Engineer: How does a nanobody grip a site made largely of loops, where exposed backbone and small hydrophobic patches lie among charged side chains? The target is TNF receptor-associated factor 6-A-like from Hydra vulgaris, possibly just one domain.

The target sequence is: MESSDLEKYGGYNAQFLHELLDDYECPVCSMALREPVLTLCGHRLCFSCSEEIKKRNYGVLVCPLDKTILNSEKVFPDKFTERAILQLKVKCDNFLKSCQWTGELKTIN

The starting nanobody is: DVQLVESGGGLVQPGGSLRLSCAASESVLSLLALAWYRQGPGEQRELVAVINLGGITRYADSVKGRFTISRDNAKNMVYLLMSNLRPEDTAVYYCNRRRHDPWGQGTQVTVSS

Predicted structure:
Amino acid sequence: MESSDLEKYGGYNAQFLHELLDDYECPVCSMALREPVLTLCGHRLCFSCSEEIKKRNYGVLVCPLDKTILNSEKVFPDKFTERAILQLKVKCDNFLKSCQWTGELKTIN
Amino acid sequence: DVQLVESGGGLVQPGGSLRLSCAASESVLSLLALAWYRQGPGEQRELVAVINLGGITRYADSVKGRFTISRDNAKNMVYLLMSNLRPEDTAVYYCNRRRHDPWGQGTQVTVSS
Repeated sequence: MESSDLEKYGGYNAQFLHELLDDYECPVCSMALREPVLTLCGHRLCFSCSEEIKKRNYGVLVCPLDKTILNSEKVFPDKFTERAILQLKVKCDNFLKSCQWTGELKTIN
Repeated sequence: DVQLVESGGGLVQPGGSLRLSCAASESVLSLLALAWYRQGPGEQRELVAVINLGGITRYADSVKGRFTISRDNAKNMVYLLMSNLRPEDTAVYYCNRRRHDPWGQGTQVTVSS
């Protein structure tokens, strides 16, 4: 059984209408960035994924792509990317079978 | 500079099984989603399977139910267990971080009678 911790972090696991741009995918969870943060070394992570890295690494955030040690002054909320991702078009989970709805990511519970 | 090295390919008959291995040069790779890709003769490289930090897996439709991706973070290893292999699974298989690193040498899998 999966633990409830797996449900509490990570990006959006949605079926996007068009291929997700590389810059919108979190390298930790492999999903669309949720509450993205931008690191000073130029990488994006979901906020919750950055917190999980700290948890697994004794309170120290390290960029998993280049090993840069990141304190709070080197990590920034990325509201521009957040808004762009929330406007991406997604399909319902049962698309093609029983549901043909599409809409923006921000409209899905 | 983190490196991923593929191994475990070979010649196998249709219906056979094979396990591919991907060795990570550093433990920091355990913090990343890792993926297997493949490229058949004259084909574009395609995503085969992904495993993320939380252990959630995703598979290409063509391999669902036959292939299993797994990871062993203590050994810095990712595996692809391939079962019920078909001739169309013939390809060079690559392990990589989702679209972020240069491709390695890969490991050749050939499914032929």

Analyst: As at any interface, the new contacts must make up for those lost with water. All structures and binding outcomes here are computed, not measured. Numbering runs sequentially along each chain, without an antibody scheme, and each design is compared with its parent, the best so far.

Engineer: In CDR1, L31 rests against target I53. What does L31->D do?

Analyst: The calculation strongly disfavors it. The aspartate only grazes the target, the pose shifts, and binder R98 loses its salt bridge to target E25. A charge probably suits this hydrophobic spot poorly.

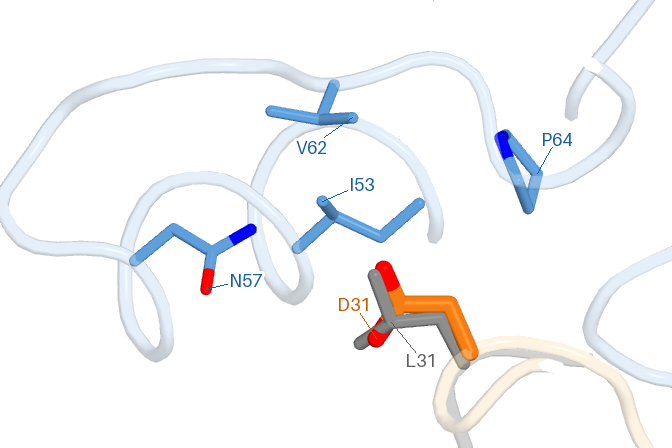
L31->D, with the old side chain gray, the new one orange, and target I53, V62 and P64 blue. Throughout, dashed lines are the polar contacts of just the one model drawn; some don't hold up in repeat predictions, and the text doesn't count them.

Engineer: And G54->S + R98->A? G54 in CDR2 brushes target Y9, while R98 in CDR3 pairs with target E25 and hydrogen-bonds to target S30.

Analyst: That design is strongly disfavored. Alanine keeps neither bond, serine adds only glancing contacts, and binder N52 loses its hydrogen bond to target C29. Either change could be responsible.

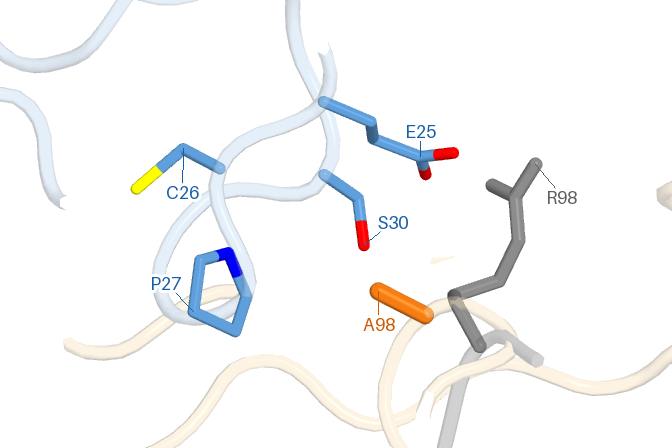
R98->A beside target E25, P27 and S30.

Engineer: L53 in CDR2 lies against target V28 and R56, bonding backbone to backbone with the valine. What about L53->W?

Analyst: It is disfavored. Tryptophan touches the same residues but loses the backbone hydrogen bond, suggesting that its bulk displaces the main chain.

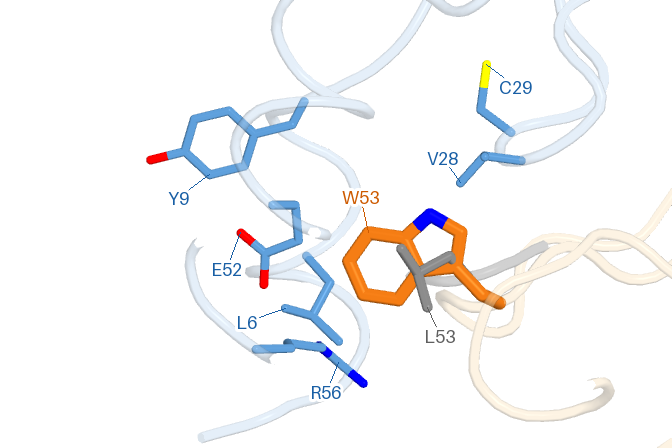
L53->W among target Y9, V28, E52 and R56.

Engineer: Take V28->T + D101->G. The binder's own V28 contacts target P64 and K67, and its D101 has no lasting partner.

Analyst: The calculation is indifferent, so the parent stays. Threonine keeps target K67 but lets go of P64, and glycine makes no steady contact. Neither change seems to disturb anything essential.

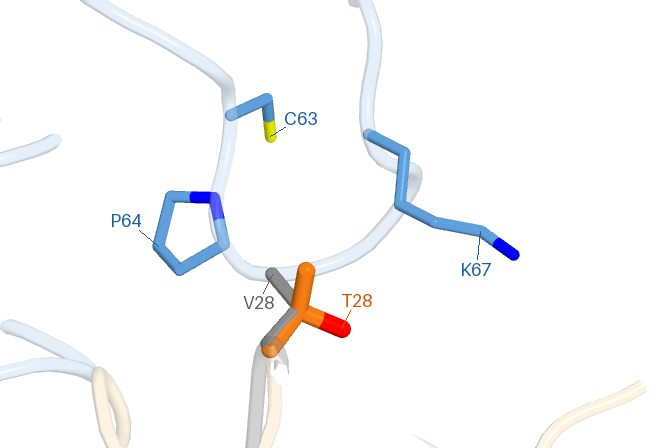
V28->T near target C63, P64 and K67.

Engineer: What of L31->Y + H100->R, where the leucine meets target I53 and the CDR3 histidine meets target L65?

Analyst: This design is favored and becomes the parent, carrying both changes forward. Y31 spans target I53 and V62, while R100 hardly reaches target L65. Broader hydrophobic coverage by the ring is a plausible reason, though the changes are not separated.

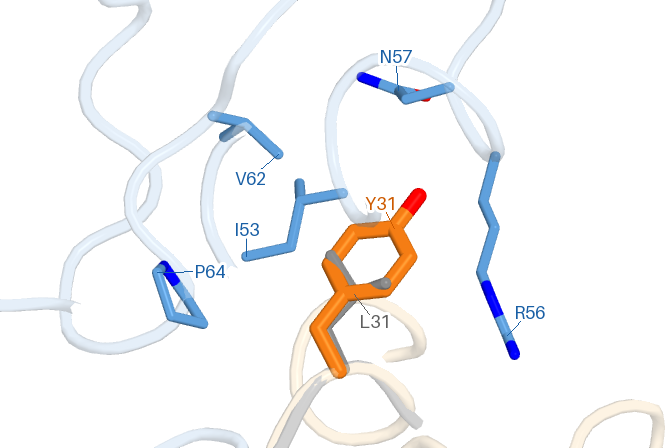
L31->Y with target I53, N57 and V62.

Engineer: V50 in CDR2 only skims target S30. How does V50->S fare?

Analyst: It comes out about level and is not kept. Serine has no steady contact. Binder R100 gains a salt bridge to target D23 while binder R58 loses a hydrogen bond to target S30, perhaps an even trade.

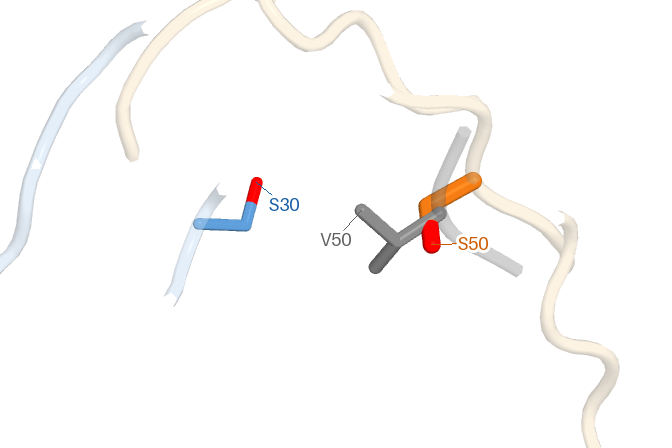
V50->S beside target S30.

Engineer: Consider L32->M + L53->Q. L32 in CDR1 sits on target P27, P64 and L65, and in this parent L53 touches target Y9, V28, E52 and R56.

Analyst: The calculation disfavors the pair. Methionine retains the leucine's partners, but glutamine holds only target V28, backbone bond included. Thinner packing may explain it, especially as binder Y31 also leaves target V62.

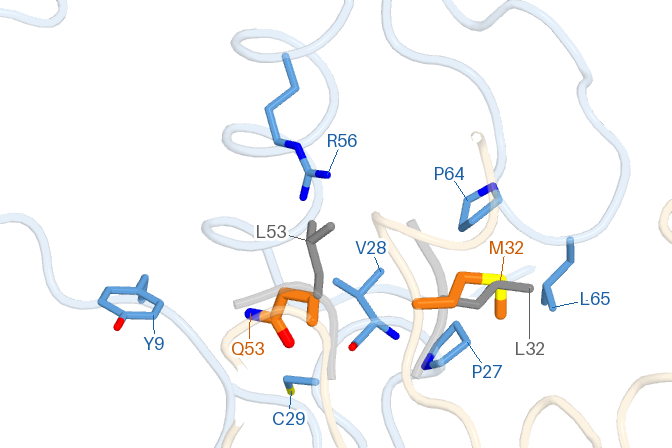
L32->M + L53->Q with target P27, V28, R56, P64 and L65.

Engineer: And L32->Y + N52->W? L32 covers that same patch, and N52 in CDR2 lies against target C29, hydrogen-bonding to its backbone.

Analyst: Together they are strongly disfavored. The pose shifts, Y32 bonds to the backbone of target P64, and W52 spreads over target Y9, G10, C29, S48, C49 and E52. However, the asparagine's bond disappears, as does the salt bridge from binder E26 to target K67. The rings seem to gain contacts at the expense of the original fit.

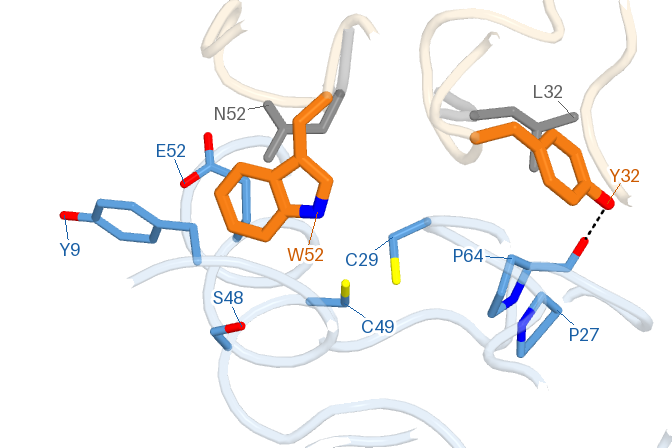
L32->Y + N52->W near target P27, C29, C49 and P64, with the old binder laid onto the new pose.

Engineer: How about L53->F + R98->G? The leucine lies among target Y9, V28, E52 and R56, while the arginine now only brushes target E25.

Analyst: This one is disfavored. Phenylalanine keeps the backbone bond and most partners but drops target E52, and glycine has no steady contact. A poorer ring fit or a floppier CDR3 could be the cause; the contacts do not settle it.

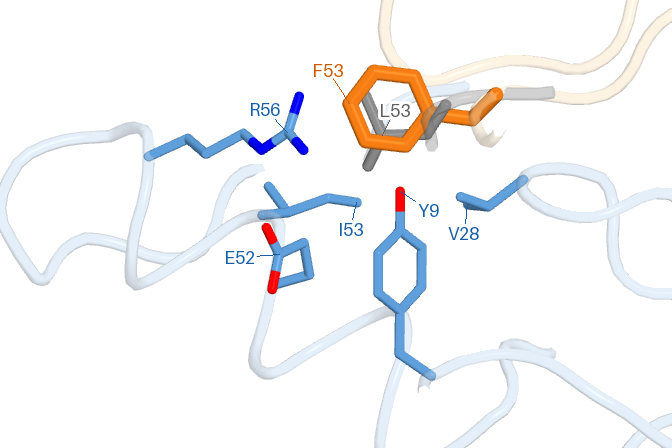
L53->F among target Y9, V28, E52 and R56.

Engineer: A33 in CDR1 makes backbone-to-backbone hydrogen bonds with target P27 and V28 and touches target S30. What happens with A33->I + N52->S, which also replaces the partner of target C29?

Analyst: It is strongly disfavored, and no reliable pose emerges. Isoleucine may crowd the close backbone pairing, but there are no contacts to confirm that, and serine could contribute too.

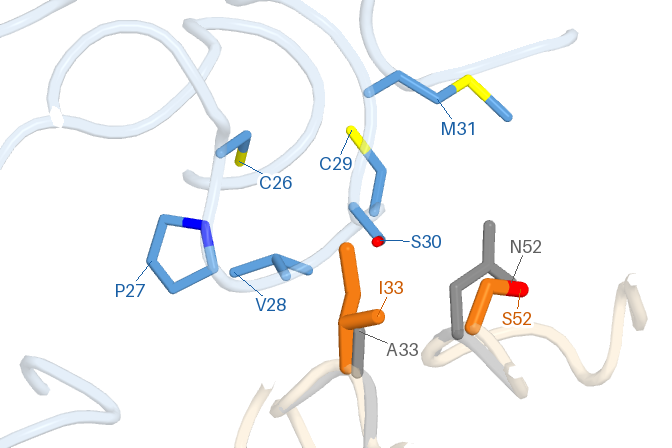
A33->I + N52->S near target P27, V28, C29 and S30, with the variant laid onto the parent's pose.

Engineer: Y31 covers target I53 and V62, and R99 in CDR3 now just skims target E19 and D22. What does Y31->G + R99->K give?

Analyst: A heavily disfavored design. Lysine forms a salt bridge with target E19, but glycine scarcely reaches the target, and binder E26 and V28 lose their packing against target K67. Removing the ring probably costs more than the charge pair returns.

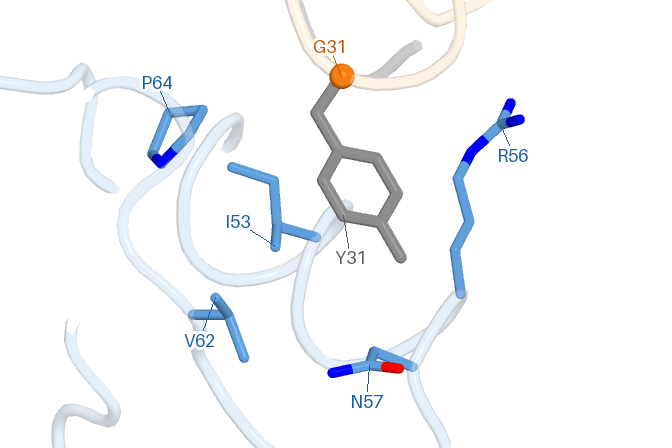
Y31->G beside target I53, V62 and P64.

Engineer: Take A33->V + L53->R. Both old residues bond to the backbone of target V28, and the leucine also leans on target E52 and R56.

Analyst: The calculation strongly disfavors it and finds no dependable pose. Branched valine might obstruct the backbone pairing, or arginine might be repelled by target R56, but both ideas are conjecture.

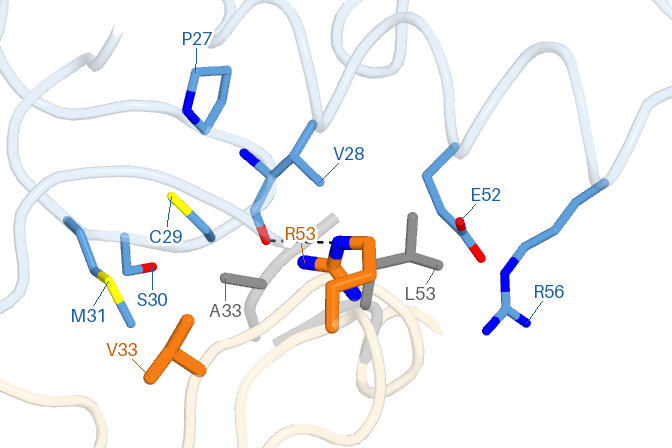
A33->V + L53->R with target P27, V28, E52 and R56.

Engineer: And Y31->V + N52->D, replacing the ring on target I53 and V62 and the amide bonded to target C29?

Analyst: That is disfavored by a wide margin. Valine reaches only target I53. Aspartate hydrogen-bonds to target Y9 but no longer to the backbone of target C29, possibly because it lacks asparagine's donor group.

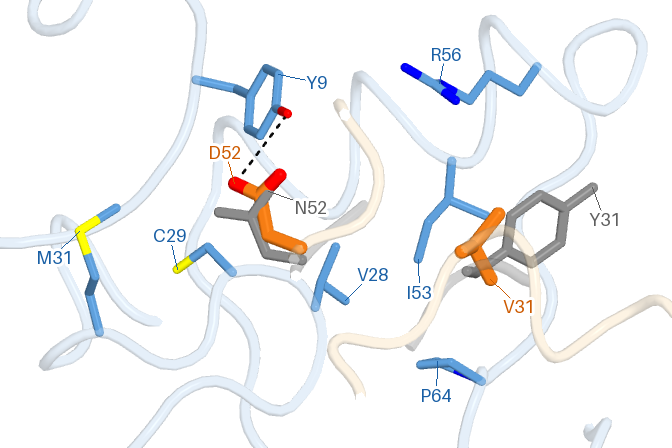
Y31->V + N52->D near target Y9, C29, I53 and P64.

Engineer: What about Y31->S alone, at that same contact with target I53 and V62?

Analyst: It is strongly disfavored. Serine settles against target P64 and loses both former partners. A hydroxyl without the ring apparently cannot cover this patch.

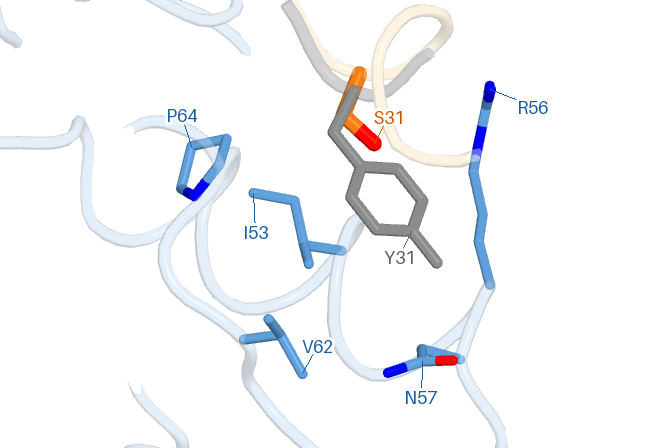
Y31->S with target I53, V62 and P64.

Engineer: Consider V50->H + L53->E. The valine grazes target S30, and the leucine meets target Y9, V28, E52 and R56.

Analyst: The pair is heavily disfavored, with no trustworthy pose to interpret. Glutamate would bring a negative charge near target E52, and histidine might not fit, but neither can be singled out.

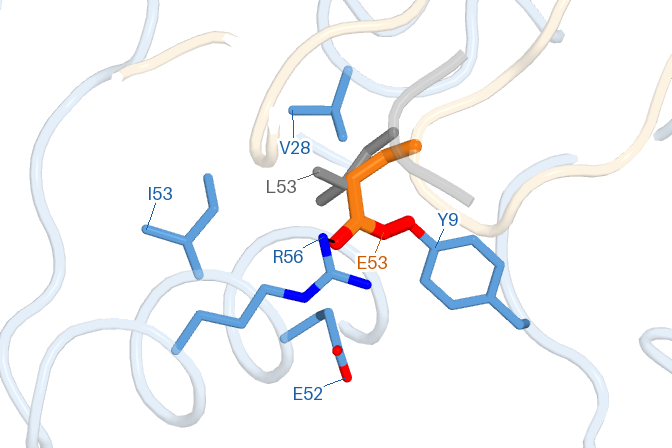
L53->E among target Y9, V28, E52 and R56.

Engineer: How does Y31->V fare by itself, where the tyrosine spans target I53 and V62?

Analyst: The calculation disfavors it. Valine holds target I53 but not V62. Keeping that hydrophobic contact may be why it suffers less than serine. The loss is also milder than with Y31->V + N52->D, implying that the aspartate carries its own cost.

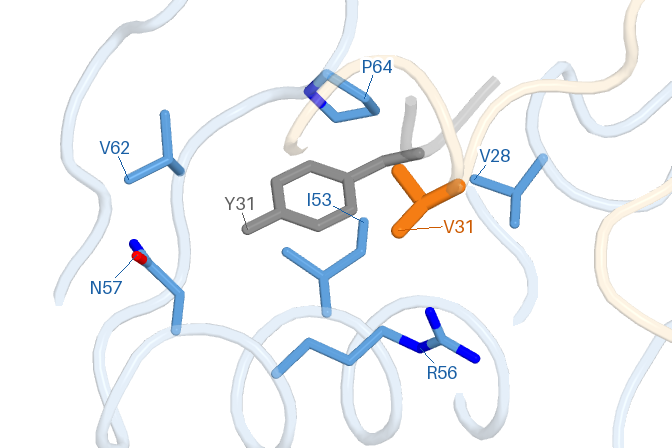
Y31->V beside target I53, V62 and P64.

Engineer: In CDR3, R98 and R100 make only fleeting contact with target E25 and L65, respectively. What of R98->P + R100->F?

Analyst: It is neither favored nor disfavored, and the parent stays. Proline skims target E25 and S30, and phenylalanine finds no lasting partner. Neither arginine appears essential in this parent.

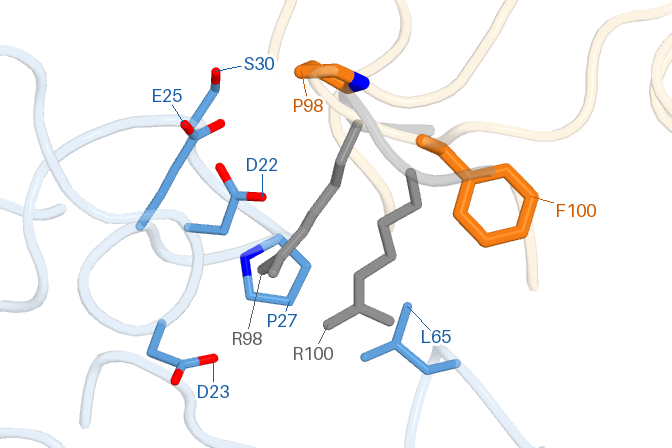
R98->P + R100->F near target D23, E25, S30 and L65.

Engineer: In this parent, G54 hydrogen-bonds to target Y9 through its backbone. What does G54->Y do?

Analyst: It is strongly favored and is carried forward. The tyrosine lies against target G10, C29, C49 and E52. Binder Y31 also gains target N57, and binder R97 bonds to the backbone of target L65. The ring probably fills space that glycine leaves empty, while sparing the neighboring hydrogen bonds.

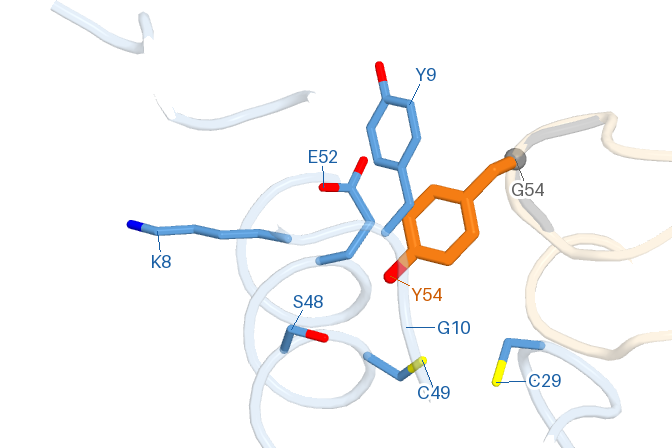
G54->Y among target G10, C29, C49 and E52.

Engineer: Which design is best overall?

Analyst: The one with L31->Y + G54->Y + H100->R. The calculation strongly favors it over the start and predicts its interface with confidence.

Its sequence is: DVQLVESGGGLVQPGGSLRLSCAASESVLSYLALAWYRQGPGEQRELVAVINLYGITRYADSVKGRFTISRDNAKNMVYLLMSNLRPEDTAVYYCNRRRRDPWGQGTQVTVSS

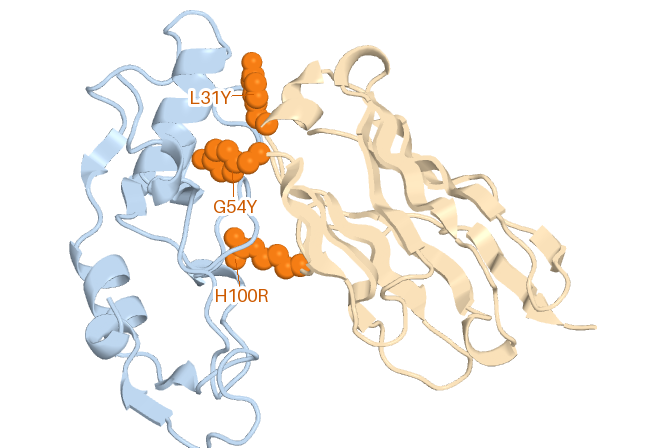
The final complex, with the target pale blue, the binder pale orange, and side chains that differ from the start as orange spheres.

Engineer: So what does this target want from a binder?

Analyst: The predictions favor backbone pairing surrounded by hydrophobic packing. At the center, they prefer a small alanine at binder 33, bonded to target P27 and V28, an asparagine at binder 52 for the backbone of target C29, and leucines at binder 32 and 53, though much of that evidence comes from paired changes. Around these they favor two tyrosines, binder 31 over target I53 and V62 and binder 54 against target C29 and C49. Binder E26 adds a salt bridge to target K67, while binder 28, 98, 100 and 101 tolerate some substitutions, depending on the parent. The predictions argue against small or acidic residues at binder 31, and against designs with branched residues at 33 or aromatic, polar or charged ones at 53.